# A nanobody against a DsbD N-terminal domain, swap by swap

We start with a 121-residue nanobody that sits across several surface loops of its target, a thiol:disulfide interchange protein DsbD N-terminal domain-containing protein from Acidobacteriota.

Target: MCWRAGVRVSSFARHWLAALACGAGLLAQTAGVVTVAPPPKLTARRGAEAEAKVRVQLRDGYHVNSNTPSEDYLIPLRLTWSGGPLEVAGIVYPKPVLEKYSFSPQPISVFTGDFDIVTRFRTPANAPGGPAILAGKLRYQACNHNSCLPPKTVEFRLSVSVQ

Starting design: EVQLVESGGGVVQPGGSLRLSCAASGFSLSGSSLYWYRQAAGIERELIARIALTGRITYVDSVKGRFTISRDNSENTMYLQMNSLRAEDTGLYYCAAVEHNLITGNLKLYWGQGTLVTVSS

This is the structural model for those sequences.
């Protein structure tokens, strides 16, 4: 039982609650160099195409290799989808930039800042109606000016209403 | 200590040939992406030949058919054979290597000091 024998809550008990609140702040520190904003729910009509935007956000001072890296040792940015009744008709990446970094003798093809990756989906005419979930995976390699991090994958979901 | 050391530069007449060498010490060329660059006076250093990590070789158009990049892993040495030399091939020639750390993903760029090639009649 907590201390509620009809007496007031001591300031000491409030310090315990504040300590627990401090523990919750540590979860925000696990955010990586690359964050994918949760995409909004997609309404998909059977027999038609629809677009979904995936917002990718980079920590300041970092870039990711583009989807078309200029060197074979650079891991490309790649968005893939699985599950659900929707078919991928195409994926559009932003226009990359060429930038020079100290670890590469050539300019490399990169994305910087925040950007969108757009997927065109096709919903089969015979798809079951109602809610669906597609699993998205974004494989990336982030680098700063001097060095590259190991490649990572961000997993996320796209909620779909098939109509 | 890590070094790339070029040799084989010199003065040659148009139409002549030179063979440049780039010897590596302190790291392995077999695990690296390899490059030859040249720099003419007043111009930015330009890539002329590359061996990708996969082994794929590429050349800039101005040297295709005349220059050959190669690697000898047993000697830890890269070469540039230059044939049919022209006046516009005059410049400092640099080798470069990007060493790959397969565990961490880190990349390390090394440059040689440069060797001078002069093509003049």

Numbering is sequential along each chain, with no antibody scheme applied. All the structures and binding outcomes here are computed, and none is measured.

The binder's CDR1 and CDR2 meet the target loop from S70 to Y73, which includes the acidic E71 and D72. CDR3 lies against target Y73, F103 and P105, while framework residues reach target P105 and Q106. We compare each design with the parent sequence, meaning the best one so far.

## A to R at position 52

We begin in CDR2 with A to R at position 52, which is predicted to bind better. The alanine only grazes target D72, whereas the arginine hydrogen-bonds to the backbone of target S70. Binder H100 loses its contact with target Y73 along the way. A long, positive side chain plausibly suits this acidic loop, and R52 enters the parent sequence.

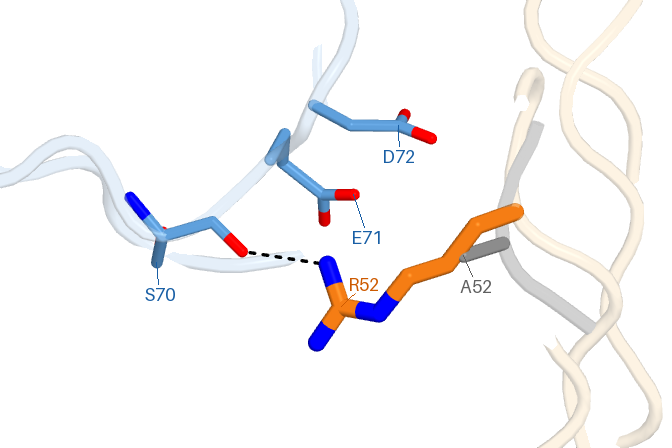
A to R at position 52 beside target S70, E71 and D72, with the old side chain gray, the new one orange and target residues blue. The close-ups each come from a single predicted structure, whose polar contacts are dashed; the text goes by what most predictions agree on, which may be fewer bonds.

## S to Y at position 33

In CDR1, S to Y at position 33 ranks far worse. The serine rests against target Y73, and with tyrosine there the binder cannot be placed with confidence. Perhaps a second ring has no room. We keep the serine.

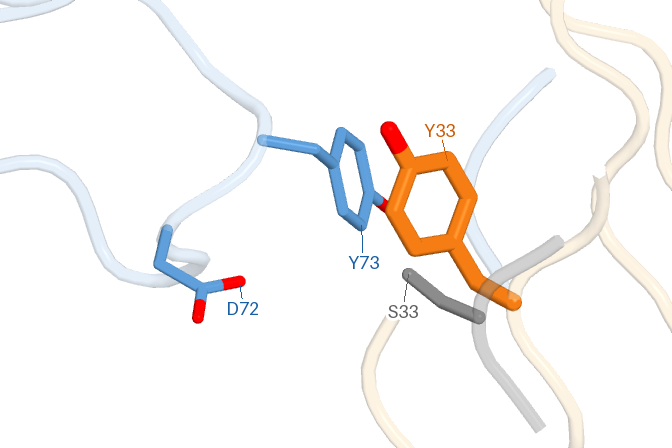
S to Y at position 33, with target D72 and Y73.

## L to I at position 53

The CDR2 swap L to I at position 53 is predicted to be harmless, with no clear gain. Both residues touch target Y73 and hydrogen-bond to target D72 through their backbone, and isoleucine also leans on D72. The shared contacts may explain the tie. The leucine stays.

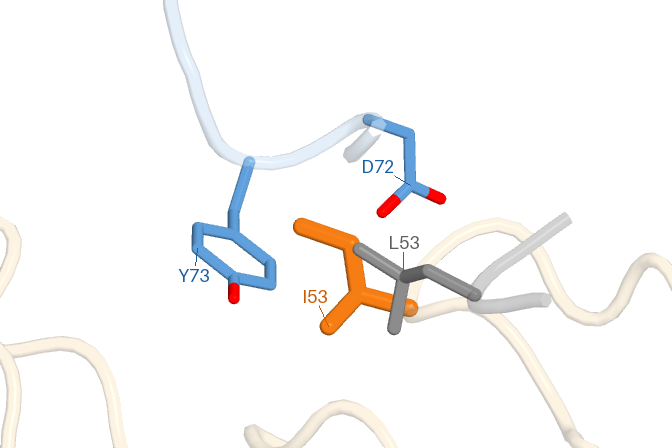
L to I at position 53, with target D72 and Y73.

## R to K at position 52

With R to K at position 52, predicted affinity is about the same. Lysine gives up the hydrogen bond to target S70 and lies against target D72. That particular bond therefore seems dispensable, and the advantage over alanine may come from length or positive charge. We carry on with arginine.

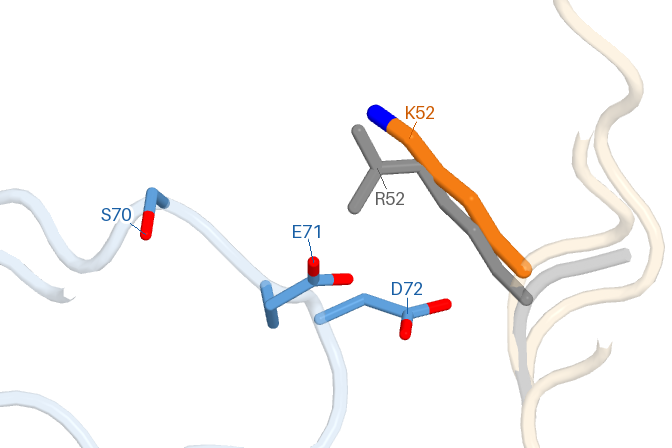
R to K at position 52, with target S70, E71 and D72.

## L to N at position 109

In CDR3, L to N at position 109 is predicted to impair binding severely. Leucine covers target F103, S104 and P105, while the asparagine design has no reliable placement. A polar amide is probably a poor partner for the phenylalanine and proline rings. The swap is dropped.

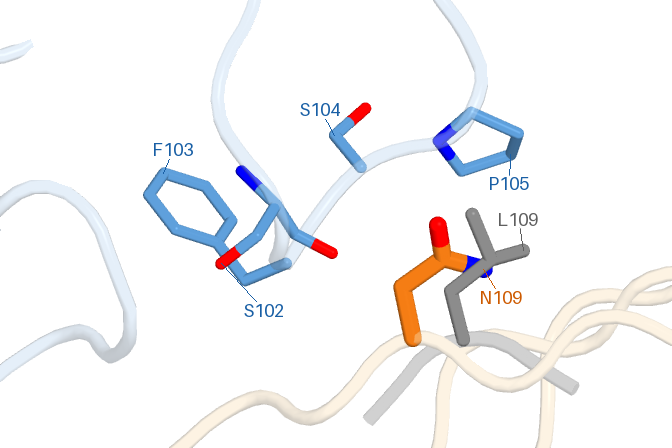
L to N at position 109, with target S102 through P105.

## N to P at position 106, L to I at position 107

This design pairs N to P at position 106 with L to I at position 107, and it ranks worse. In the parent sequence, N106 skims target S147 and C148, and L107 nestles against target Y73, F103 and C148. Proline takes over the leucine's partners and adds target L74, while isoleucine holds no lasting contact.

Elsewhere in CDR3, H100 gains target Y73 and T104 gains target P150. New contacts alone evidently need not improve a prediction. We cannot separate the two swaps, and we keep neither.

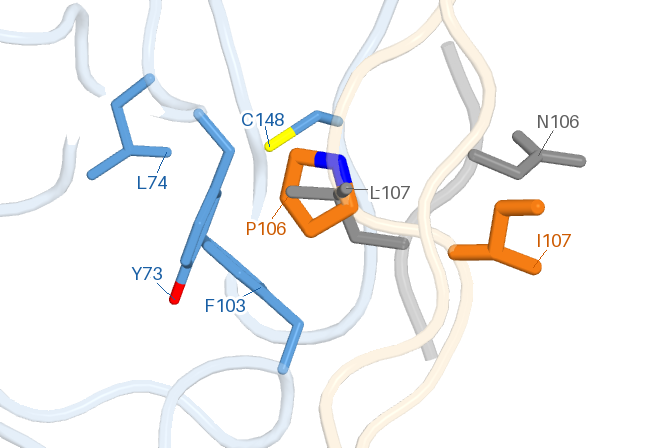
N to P at position 106 and L to I at position 107, with the old binder laid onto the new pose beside target Y73, L74, F103 and C148.

## R to Y at position 50, L to Y at position 53

Combine R to Y at position 50 with L to Y at position 53, and predicted affinity decreases sharply. Binder R50 forms a salt bridge with target E71, and L53 meets target D72 and Y73. The new design has no trustworthy pose, so lost charge and added bulk in CDR2 both remain possible causes. The parent sequence stands.

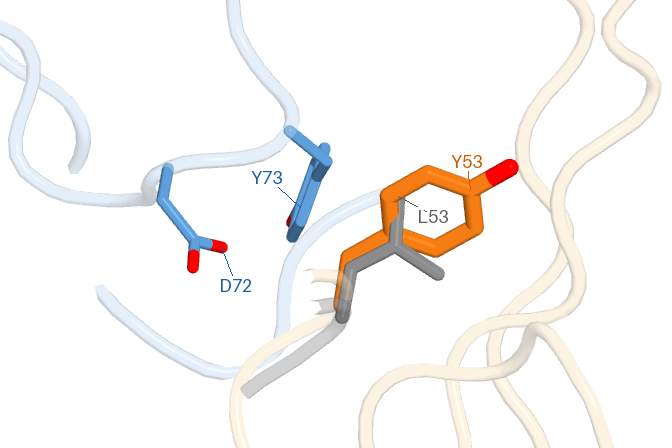
L to Y at position 53, with target D72 and Y73.

## G to I at position 105

G to I at position 105 is predicted to bind worse. This CDR3 glycine only brushes target C148, whereas isoleucine rests on target P150. That contact does not explain the loss, though the loop may need glycine's backbone freedom. Glycine stays.

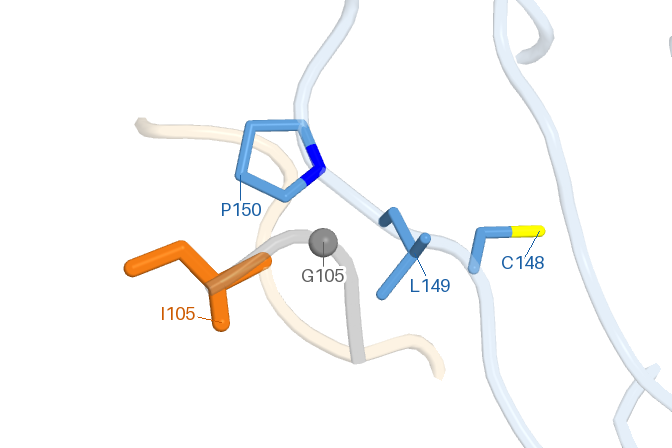
G to I at position 105, with target C148, L149 and P150.

## L to S at position 109

Next comes L to S at position 109, which ranks far worse. As with asparagine, no dependable pose emerges. Both polar replacements suggest that target F103 and P105 need the nonpolar cover leucine provides, and L109 remains.

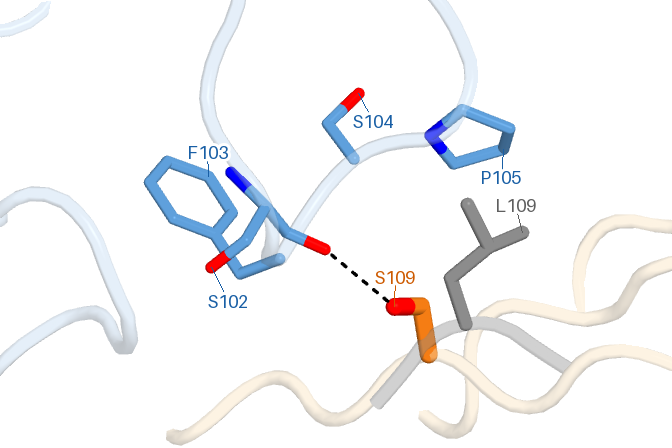
L to S at position 109, with target S102 through P105.

## S to R at position 33, V to Y at position 98

Together, S to R at position 33 and V to Y at position 98 are predicted to be very harmful. Both original residues touch target Y73, and V98, in CDR3, also meets target P105. With the larger pair, the binder's placement is uncertain. Crowding is a reasonable guess, but either swap could be responsible, and both are dropped.

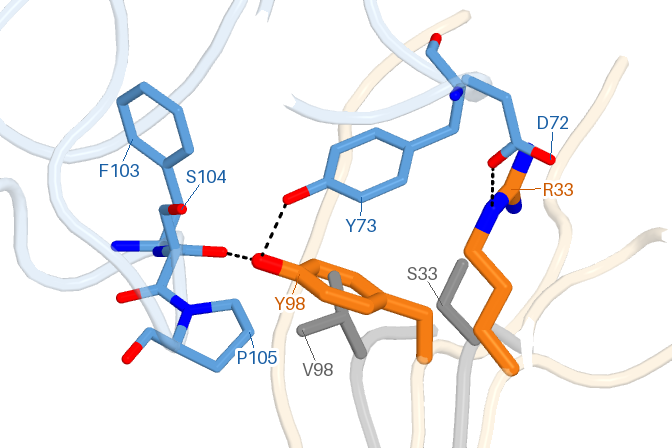
S to R at position 33 and V to Y at position 98, with target D72, Y73 and F103 through P105.

## S to A at position 33

S to A at position 33 is predicted to improve binding. Alanine sits against target Y73 just as serine does, and binder H100 regains its contact with that residue. Taken with the tyrosine and arginine designs, this suggests a tight spot that prefers a small side chain without a hydroxyl. A33 joins R52 in the parent sequence.

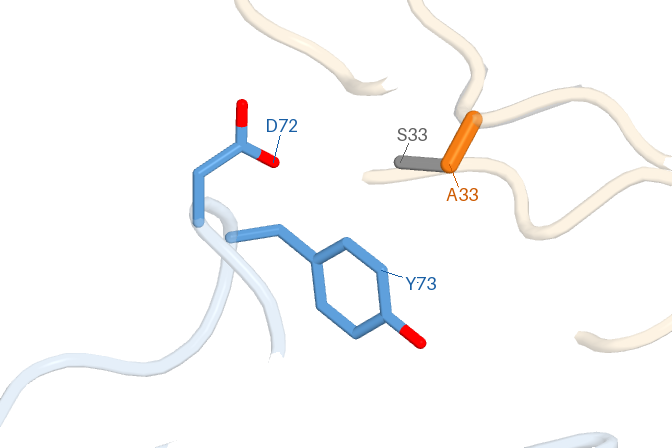
S to A at position 33, with target D72 and Y73.

## Y to V at position 35, H to V at position 100

The design with Y to V at position 35 and H to V at position 100 is predicted to bind worse. In CDR1, Y35 hydrogen-bonds to target E71 and Y73 and lies against P105, which valine scarcely reaches. In CDR3, position 100 touches target Y73 either way. The lost tyrosine contacts are the likelier cause, although this design does not isolate them. Neither swap is kept.

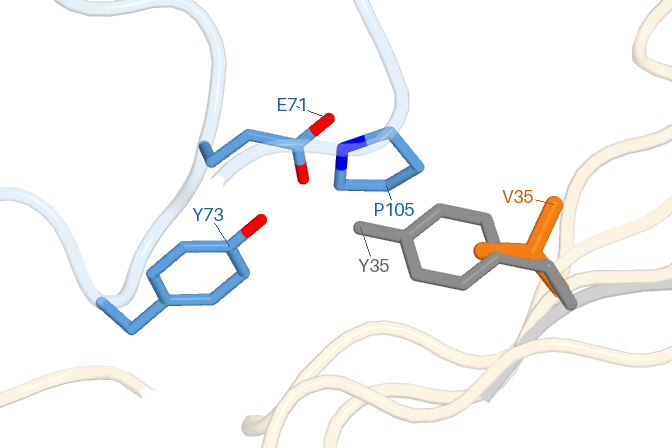
Y to V at position 35, with target E71, Y73 and P105.

## N to P at position 106

On its own, N to P at position 106 ranks worse. In the current parent sequence, N106 hydrogen-bonds to the backbone of target C148, while proline makes only glancing contact with target S147 and C148. Proline cannot donate a hydrogen bond and also restricts the loop, and either could matter. We retain asparagine.

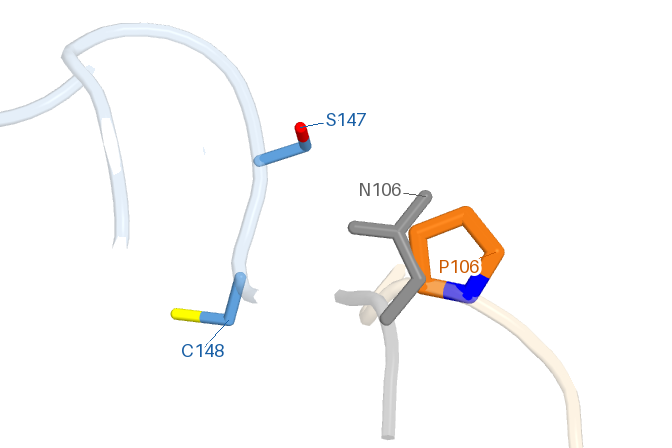
N to P at position 106, with target S147 and C148.

## T to S at position 104

T to S at position 104 leaves predicted affinity essentially unchanged. Threonine lightly brushes target C148, L149 and P150, and serine still brushes the last two. A methyl group at this edge of CDR3 seems to contribute little. The parent sequence keeps threonine.

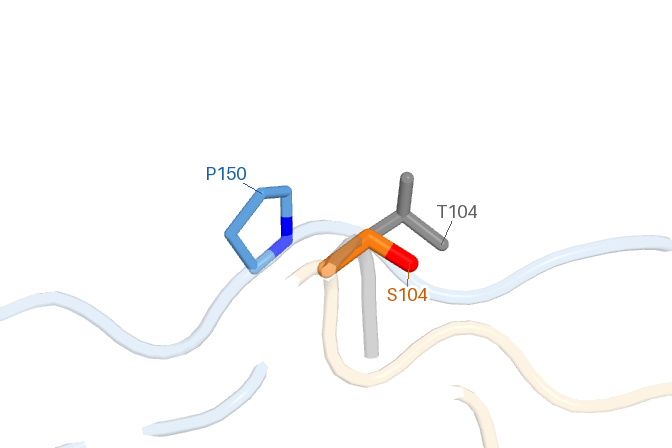
T to S at position 104, with target P150.

## T to E at position 104, G to L at position 105

Pairing T to E at position 104 with G to L at position 105 is predicted to impair binding. Glutamate finds no steady partner, and leucine trades glycine's backbone hydrogen bond to target Q141 for contact with target P150. Binder H100 also loses target Y73, and binder N106 loses its bond to target C148.

The loop may be shifting. That would fit the earlier result with isoleucine at position 105, but glutamate could contribute too. We keep neither swap.

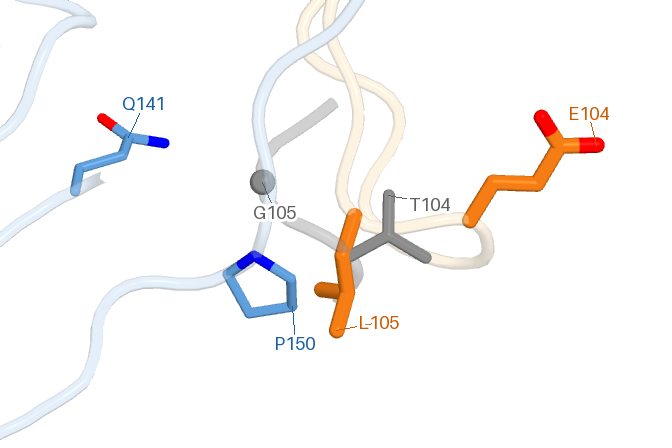
T to E at position 104 and G to L at position 105, with target Q141 and P150.

## T to K at position 54, H to V at position 100

With T to K at position 54 and H to V at position 100, predicted affinity increases. In CDR2, lysine loses threonine's side-chain hydrogen bond to target D72 but preserves the backbone bond and the packing. Valine, like histidine, rests on target Y73.

Positive charge may suit the acidic loop, although no K54 salt bridge appears, or valine may suit the aromatic ring. The contacts do not settle it, and both swaps go forward together.

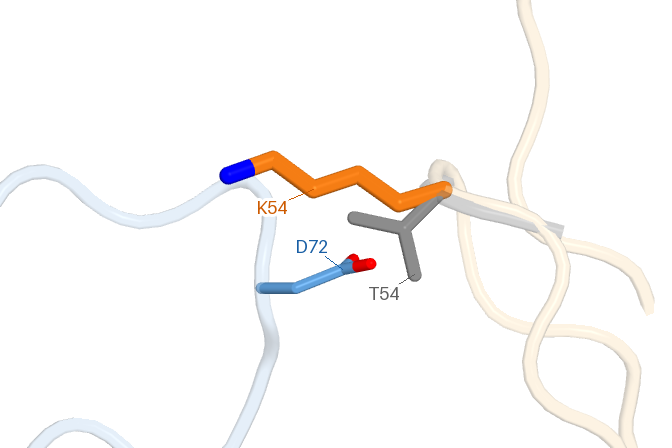
T to K at position 54, with target D72.

## The final design

The best design of the series carries A33, R52, K54 and V100. It ranks far better than the start, and its interface is predicted with confidence. In this complex, binder R52 also forms a salt bridge with target E71.

Final design: EVQLVESGGGVVQPGGSLRLSCAASGFSLSGSALYWYRQAAGIERELIARIRLKGRITYVDSVKGRFTISRDNSENTMYLQMNSLRAEDTGLYYCAAVEVNLITGNLKLYWGQGTLVTVSS

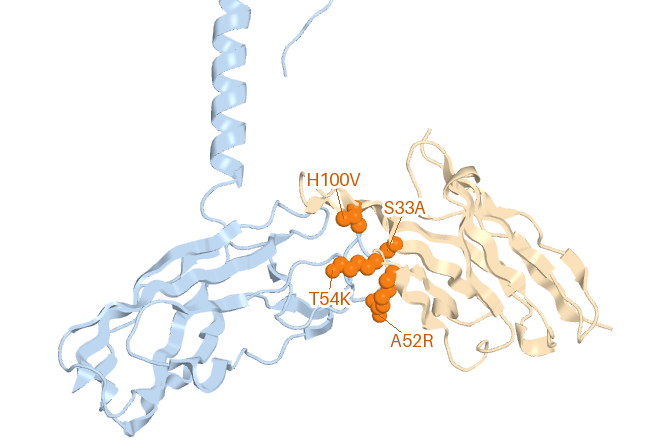
The whole final complex, with the target pale blue, the binder pale orange and side chains that differ from the start as orange spheres.

## What this target wants from a binder

Facing target E71 and D72, the predictions favor a positive CDR2: arginine at position 50, arginine or lysine at 52, and backbone hydrogen bonds from 53 and 54. Leucine and isoleucine serve about equally at 53, while K54 is supported only in combination with V100.

Around target Y73, F103 and P105, they favor closely fitted nonpolar side chains, with a small A33 alongside V98, L107 and especially L109. Binder Y35 and Y37 add hydrogen bonds. Y37 and its fellow framework contacts, L47 and W111, are never varied, so their preferences remain open.

The predictions disfavor bulk at binder position 33, small polar residues at 109, large nonpolar replacements for G105 and proline at 106. Designs that replace R50, Y35, V98 or L107 also rank worse, though each carries a second swap. Overall, they favor positive charge beside the acidic loop, snug nonpolar cover over the rings, and a CDR3 that keeps its glycine and asparagine.